The target was the N-acetylglucosamine-specific IIB component of the PTS system from Arcanobacterium.

Target sequence: MKLFADEVVLGLGGRDNVLEVTPAYTRIRVEVASLALVNEDLLRAAGAIGIVRQKGHVHLIIGSQANELAEQLSASCVSLRTDSRSLR

Starting nanobody sequence: QVQLQESGGGLVQPGGSLRLSCAASGFTFSSRVMYWVRQAPEKGLEWVSTIHSSGDYTYYKDSVKGRFTVSRDNAKNTLYLQMNSLKPEDAAQYYCATRDFSYPNGELYRGQGTQVTVSS

Folding the sequences together gives this model.
């Protein structure tokens, strides 16, 4: 199965809504600024197997791509906030 | 069985326009979310656009938003991509695609694609 990071970011409410991404086996845990901006229908269309909302974050059940997807999301969303070069 | 056939690709100048079509058969087109994806030489497969089954909701990759318009005609089992203000970075093999959710992970199926070349 192939999930596209750009589509998943849109489903998570955009880059500014994604604060931290942590892979765990077949899941990714995503800290979000607002759960209200998370578009579950788009995430399911993108290939998320399951979606679990929790306080301040959402778990996406991804499957075998979880590590790869988390890396792509972190590079797109999180590293820009924590890397001094992101101010260029 | 899912069958998808893209057409409408070609050679255009930067700033030009092109309209892609995708003829679908072998499944209930009107009940499926459809996608445009593309692949440039030496690059992986890239998501371009998603359109819901009714056509009422559309989503685009940031770099094409405002220039590309996805649409569908469920009566004709056809998906479209109108591409305006084309840039050299848009040159790629374009595929229409859908997911088969009868498997747990939603396998992606695509056609053979149609080539878009932007000369400068």
């Amino acid at each position: 199965m192939k999930l596209f990071a750009d589509e998943v970011v849109l489903g998570l409410g955009g880059r500014d809504n994604v604060l931290e991404v942590t892979p765990a086996y077949t899941r990714i845990r995503v800290e979000v600024a607002s759960l209200a901006l998370v578009n579950e229908d788009l995430l399911r269309a993108a290939g998320a197997i399951g979606i679990v909302r929790q306080k301040g974050h959402v778990h996406l059940i991804i499957g075998s791509q979880a590590n790869e997807l988390a890396e792509q999301l972190s590079a797109s969303c999180v590293s820009l906030r924590t890397d001094s070069r992101s101010l260029r | 069985q899912v069958q998808l056939q893209e057409s409408g690709g070609g050679l255009v100048q930067p700033g030009g326009s092109l309209r892609l079509s995708c003829a679908a058969s072998g499944f209930t087109f009107s009940s499926r979310v459809m996608y445009w994806v593309r692949q440039a030489p030496e690059k992986g497969l890239e998501w371009v656009s998603t359109i819901h089954s009714s056509g009422d909701y559309t989503y685009y990759k940031d770099s094409v938003k405002g220039r590309f318009t996805v649409s569908r005609d469920n009566a004709k089992n056809t998906l479209y991509l109108q591409m305006n203000s084309l840039k050299p970075e848009d040159a790629a093999q374009y595929y229409c695609a859908t997911r088969d959710f009868s498997y747990p992970n939603g396998e992606l199926y695509r056609g053979q694609g149609t080539q878009v070349t932007v000369s400068s």

Every structure and binding outcome described here came from computation, not from experiment.

The first design, Y59I+R99W (numbered sequentially along the chain), was predicted to weaken binding greatly. In the starting binder, Tyr59 of CDR2 lay against target Leu10 and Leu42 and hydrogen-bonded to Asn39, while Arg99 of CDR3 hydrogen-bonded to the target backbone at Lys2, Ala45 and Ala46. The mutant could not be placed reliably on the target, so its contacts were unknown, and this pair alone could not show which mutation mattered.

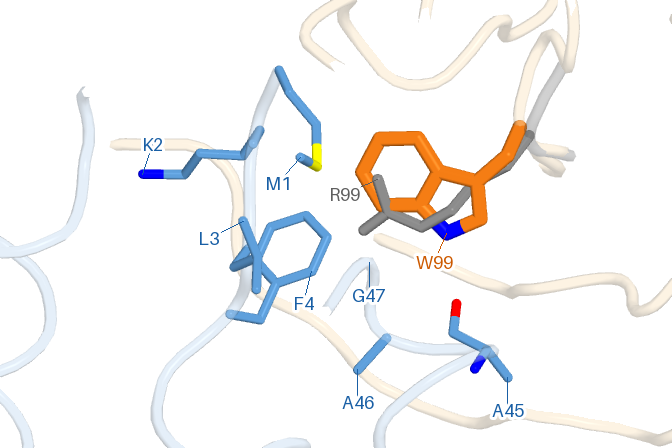
R99W overlaid on the parent's pose, with the old side chain gray, the new one orange, and target residues including Lys2, Ala45 and Ala46 blue. These views use one predicted model apiece and draw its polar contacts as dashes; some don't hold up in repeat predictions, and the text doesn't count them.

P104V+N105D, both in CDR3, left predicted binding about the same. Proline and valine at binder position 104 each only grazed target Ile49. Binder Asn105 had brushed target Met1, Gly47, Ile49 and Ile62, whereas aspartate brushed only Met1. Such faint contacts probably contributed little, and the parent sequence was retained.

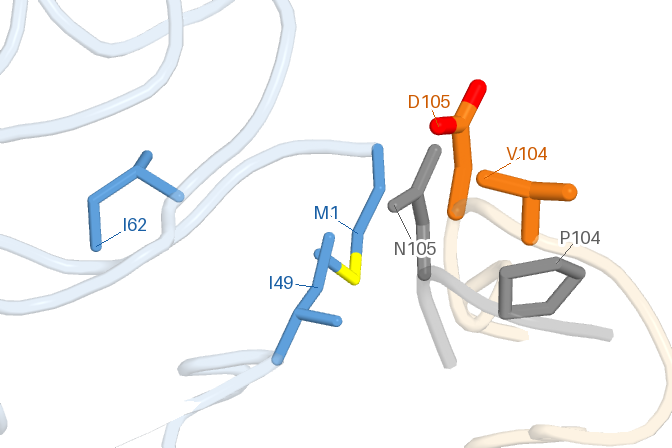
P104V+N105D, shown with target Met1, Ile49 and Ile62.

With T50K+R99E, predicted binding weakened sharply. Binder Thr50 in CDR2 had hydrogen-bonded to target Glu7. Lysine might seem a good partner for that acid, but it is much longer than threonine, and glutamate at 99 cannot donate the hydrogen bonds that arginine does. No dependable complex emerged, and either mutation could have been responsible.

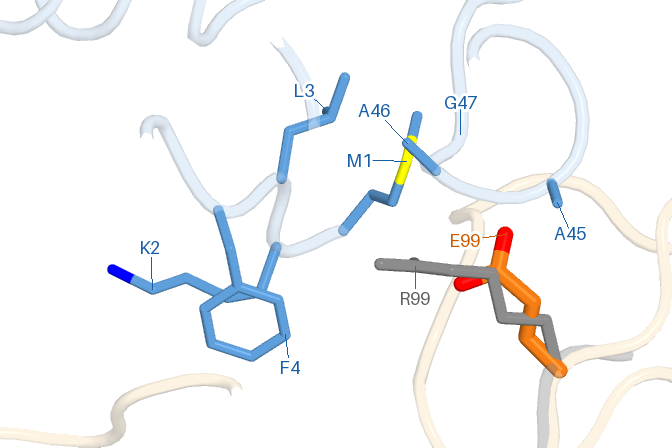
R99E on the parent's pose, with target Lys2, Phe4, Ala45 and Ala46.

R99F alone was predicted to weaken binding severely. The binder lost its well-defined placement, so changing this one residue was enough to upset the modelled interface. Arginine can donate hydrogen bonds to backbone carbonyls, such as those of target Lys2, Ala45 and Ala46, and a phenyl ring presumably offered them no substitute.

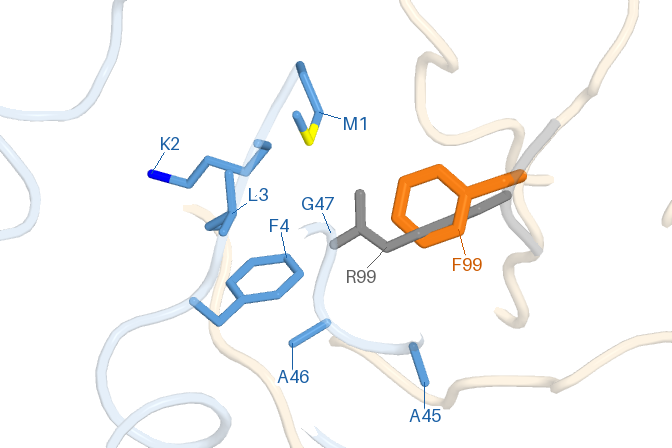
R99F laid onto the parent's pose beside target Lys2, Ala45 and Ala46.

Y35K, in CDR1, also weakened predicted binding by a large margin. Binder Tyr35 had hydrogen-bonded to the backbone of target Ala45, and the lysine variant had no trustworthy pose. Lysine can donate hydrogen bonds, but its flexible, charged chain may have been a poor replacement for a hydroxyl held on a rigid ring.

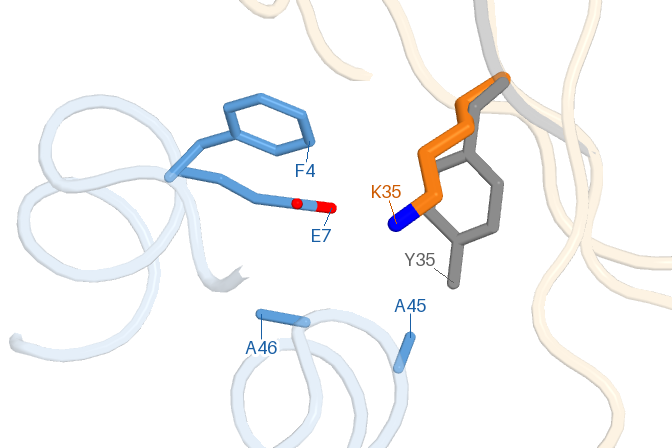
Y35K on the parent's pose, with target Phe4, Glu7, Ala45 and Ala46.

For V33Q+R99Y, the prediction was much weaker binding. Binder Val33 in CDR1 had made a nonpolar contact with target Ala45, and it became polar just as Arg99 was removed. The resulting geometry was uncertain. Since replacing the arginine had already been costly on its own, little could be concluded about glutamine at 33.

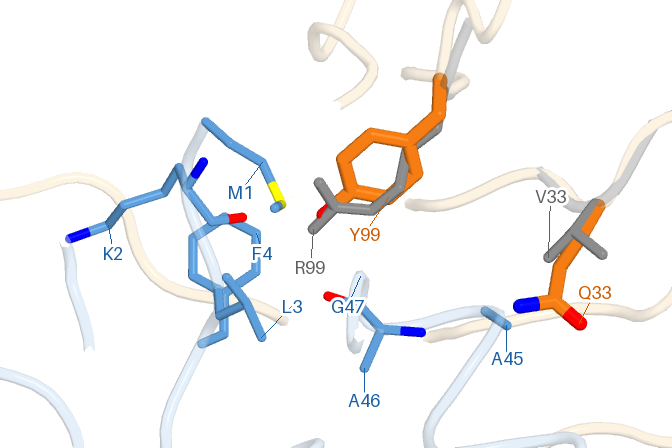
V33Q+R99Y overlaid on the parent's pose near target Lys2, Ala45 and Ala46.

Y59I by itself was predicted to weaken binding greatly, and it gave no reliable complex. Isoleucine is hydrophobic, which might suit target Leu10 and Leu42, but it is shorter than tyrosine and has no hydroxyl for target Asn39. Hydrophobic character alone therefore appeared insufficient at this position.

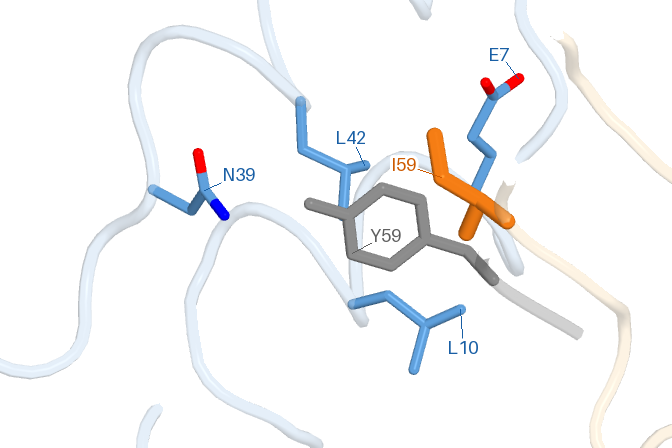
Y59I, shown with target Glu7, Leu10, Asn39 and Leu42.

Y35F was predicted to weaken binding, though less severely than lysine at the same position. Phenylalanine kept the ring of binder Tyr35 and removed only the hydroxyl, the group able to hydrogen-bond to the backbone of target Ala45. Even this small change left the pose in doubt. The hydroxyl therefore seemed to matter, while the milder loss suggested that the ring had some value of its own.

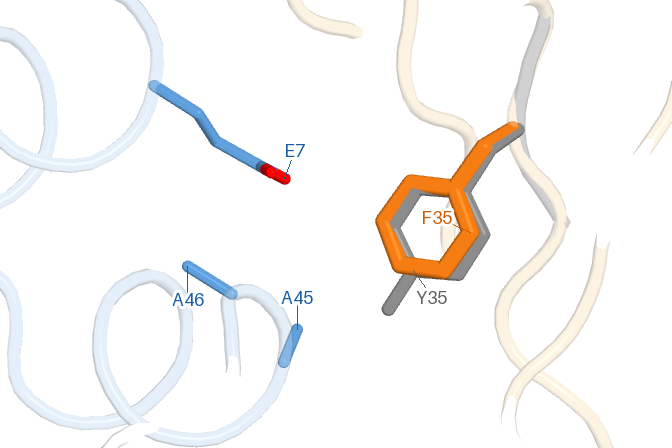
Y35F on the parent's pose, with target Glu7, Ala45 and Ala46.

R99M weakened predicted binding drastically, again leaving the binder's placement unresolved. Methionine keeps much of arginine's length and flexibility but has neither its charge nor its hydrogen-bond donors. This suggested that the target backbone around Lys2, Ala45 and Ala46 favored the guanidinium group itself.

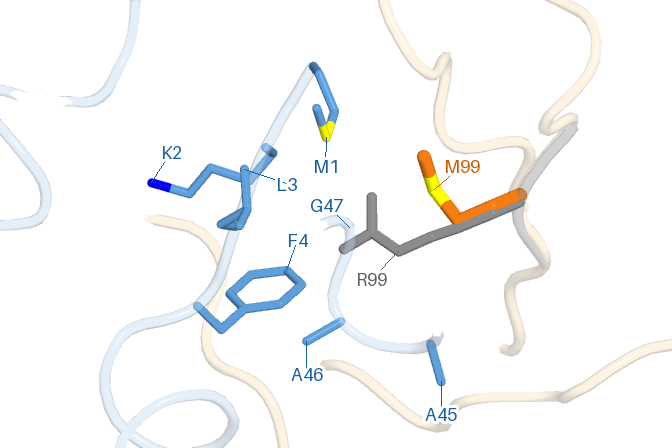
R99M on the parent's pose, with target Met1 to Phe4 and Ala45 to Gly47.

Y35H+N105L was predicted to weaken binding severely. Histidine is aromatic and can donate a hydrogen bond, but it is shorter than binder Tyr35 and may not have reached the backbone of target Ala45. Leucine replaced binder Asn105, which had made only glancing contacts with target Met1, Gly47, Ile49 and Ile62. The earlier designs made position 35 the likelier cause, but the complex was poorly defined and neither mutation was tested alone.

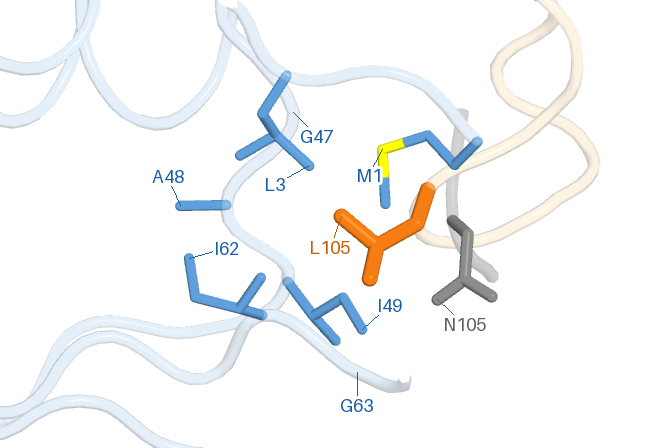
N105L laid onto the parent's pose, with target Met1, Gly47, Ile49 and Ile62.

With Y35A, predicted binding was far weaker than for the parent sequence. Alanine removed both the ring and the hydroxyl of binder Tyr35, leaving no side-chain group to bond with the backbone of target Ala45, and the binder found no settled position. The loss exceeded that of Y35F, which fitted the idea that both parts of the tyrosine contributed.

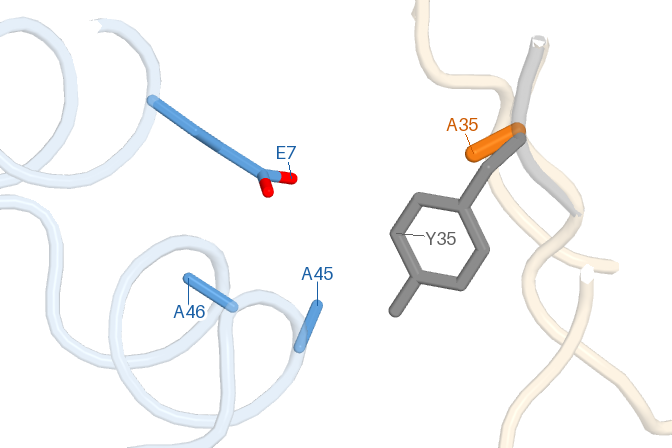
Y35A overlaid on the parent's pose beside target Glu7, Ala45 and Ala46.

H52L, in CDR2, was predicted to strengthen binding. Binder His52 had rested against target Asp41, whereas leucine only skimmed Asp41 and Ala45. No new close contact appeared, so the contacts did not readily explain the gain. One possibility was that histidine had crowded the aspartate, or screened it from water, without offering a hydrogen bond in return. This design became the parent sequence.

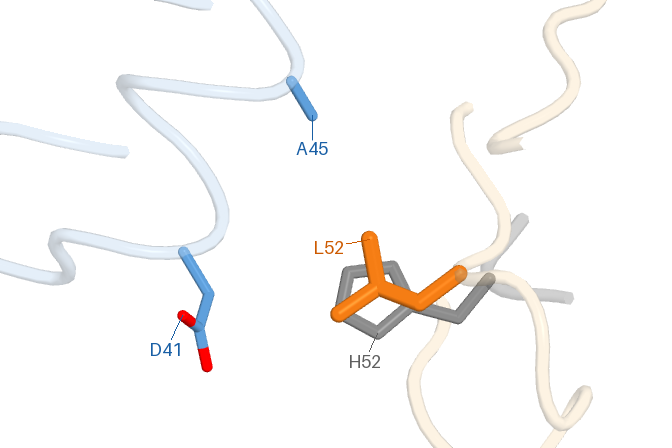
H52L, shown with target Asp41 and Ala45.

Y103E, in CDR3, strengthened predicted binding further. Neither tyrosine nor glutamate at binder position 103 kept a consistent contact with the target, and nearby binder Asn105 lost its packing against target Met1. These contacts did not account for the improvement, which may have come indirectly from the loop's shape or charge. The mutation was carried forward, so the parent sequence now held H52L+Y103E.

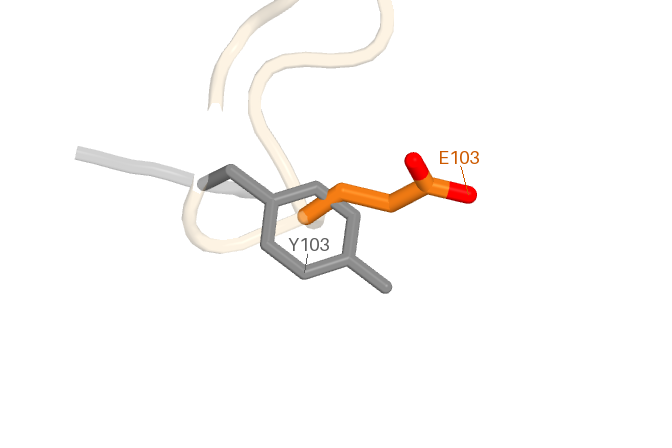
Y103E, with no target residue near enough to be drawn.

Y57Q, in CDR2, made no appreciable difference to predicted binding. Binder Tyr57 had no lasting contact with the target, and glutamine came only lightly against target Asp41. Elsewhere, binder Asn105 gained a backbone-to-backbone hydrogen bond with target Met1, while binder Tyr59 lost its hydrogen bond to target Asn39. The two changes may have offset each other, or the bond to Asn39 may have mattered less than the packing of the Tyr59 ring. The mutation was not kept.

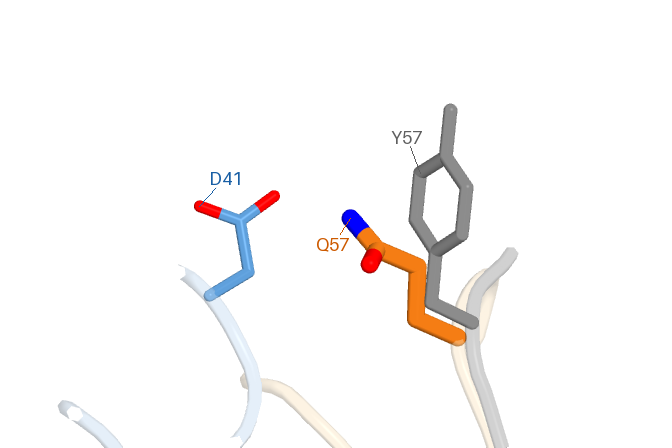
Y57Q, shown with target Asp41.

R99L+F101V, both in CDR3, was predicted to weaken binding greatly. In the current parent, binder Arg99 hydrogen-bonded to the backbone of target Lys2, and binder Phe101 lay loosely beside target Arg44, Ala45 and Gly47. Leucine could not supply that bond, valine offered less surface than phenylalanine, and the mutant could not be positioned with any certainty. Loss of the arginine was probably sufficient to explain the result, so the effect of F101V remained unknown.

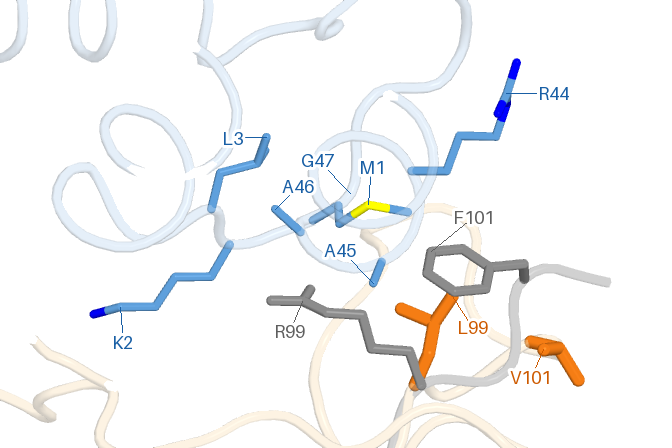
R99L+F101V on the parent's pose, with target Lys2, Arg44, Ala45 and Gly47.

For R99W+F101Q, predicted binding again weakened sharply, and no credible pose was obtained. Tryptophan has one hydrogen-bond donor, but it sits in a bulky, neutral ring system that presumably could not approach the backbone of target Lys2 as arginine had. Glutamine made binder position 101 polar, though any effect on the light contacts around target Ala45 could not be separated from the change at 99.

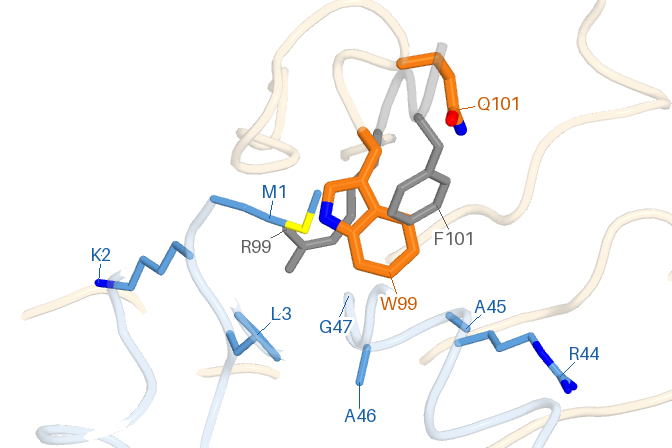
R99W+F101Q overlaid on the parent's pose near target Lys2, Arg44, Ala45 and Gly47.

R99M, this time made in the H52L+Y103E parent sequence, was once more predicted to weaken binding severely. Methionine had no side-chain donor for the backbone of target Lys2, and the binder's placement became unreliable. The gains at positions 52 and 103 had apparently done nothing to make the arginine dispensable.

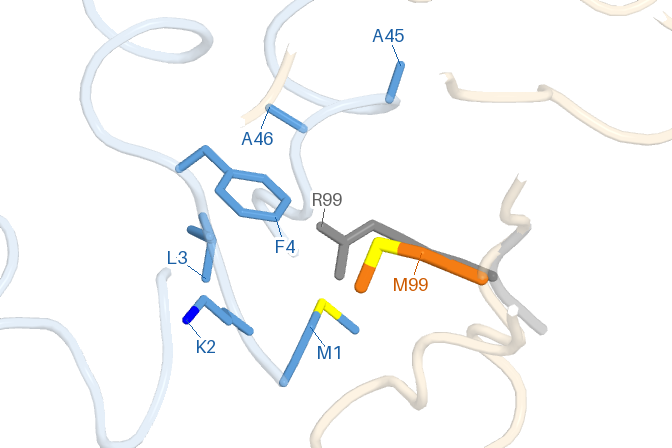
R99M laid onto the parent's pose, with target Met1 to Phe4, Ala45 and Ala46.

V33Y+P104V, in CDR1 and CDR3 respectively, was predicted to strengthen binding greatly. Binder Tyr33 lay against target Ala45, as valine had, and binder Thr50 gained a packing contact with target Leu42. Neither proline nor valine at 104 engaged the target consistently. A broad aromatic ring may have covered the small alanine better than valine did. Because P104V had earlier been part of a neutral pair, V33Y was the likelier source of the gain, although no design isolated it. Both mutations were kept.

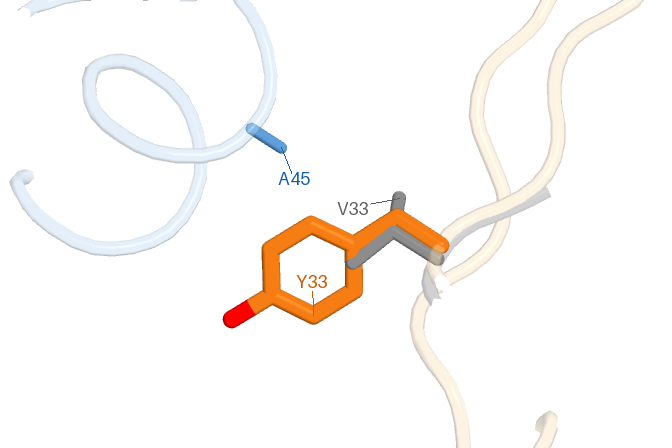
V33Y, shown with target Ala45.

The best design overall was therefore V33Y+H52L+Y103E+P104V. It was predicted to bind far more strongly than the starting nanobody, and its interface was modelled with confidence.

Final nanobody sequence: QVQLQESGGGLVQPGGSLRLSCAASGFTFSSRYMYWVRQAPEKGLEWVSTILSSGDYTYYKDSVKGRFTVSRDNAKNTLYLQMNSLKPEDAAQYYCATRDFSEVNGELYRGQGTQVTVSS

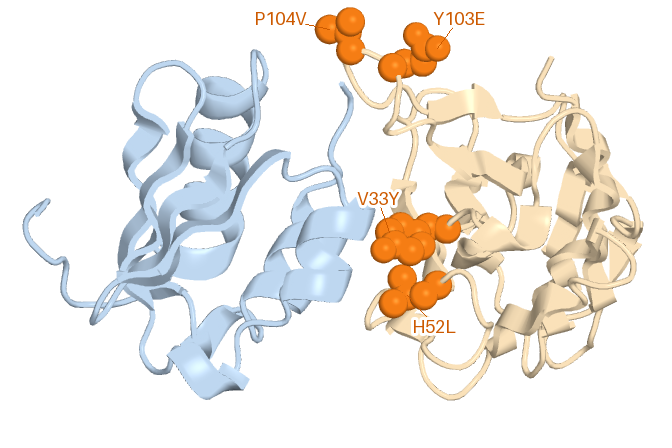
The whole final complex, with the target pale blue, the binder pale orange, and the side chains that differ from the start as orange spheres.

Taken together, the predictions favored a binder that offered hydrogen bonds to the target's backbone. In the final complex, binder Arg99 bonded to the backbone of target Lys2 and Ala46, and binder Tyr35 to that of target Ala45. Every design with an aromatic, aliphatic, sulfur-containing or acidic residue at 99 fared much worse, and even phenylalanine fell short at 35. Tyrosine was also favored over isoleucine at binder position 59, where it covered target Leu10 and Leu42 and reached Asn39.

Around these residues, the modelled interface relied on nonpolar and aromatic surface. Binder Tyr33, Tyr35 and Phe101 gathered around target Ala45, while binder Val37, Leu45, Trp47 and Leu108 met target Phe4. The target's acidic helical residues had polar partners, with binder Trp47 and Thr50 hydrogen-bonding to Glu7 and binder Lys61 forming a salt bridge with Asp6. Binder Glu46 placed a like charge near target Asp6, but no framework position was varied, so its cost was unknown.

The predictions thus favored keeping Arg99, Tyr35 and Tyr59 in the binder and avoiding replacements that shortened them or removed their hydrogen-bond donors. The room for improvement lay around that core, with leucine at 52, glutamate at 103, and tyrosine at 33 accompanied by valine at 104.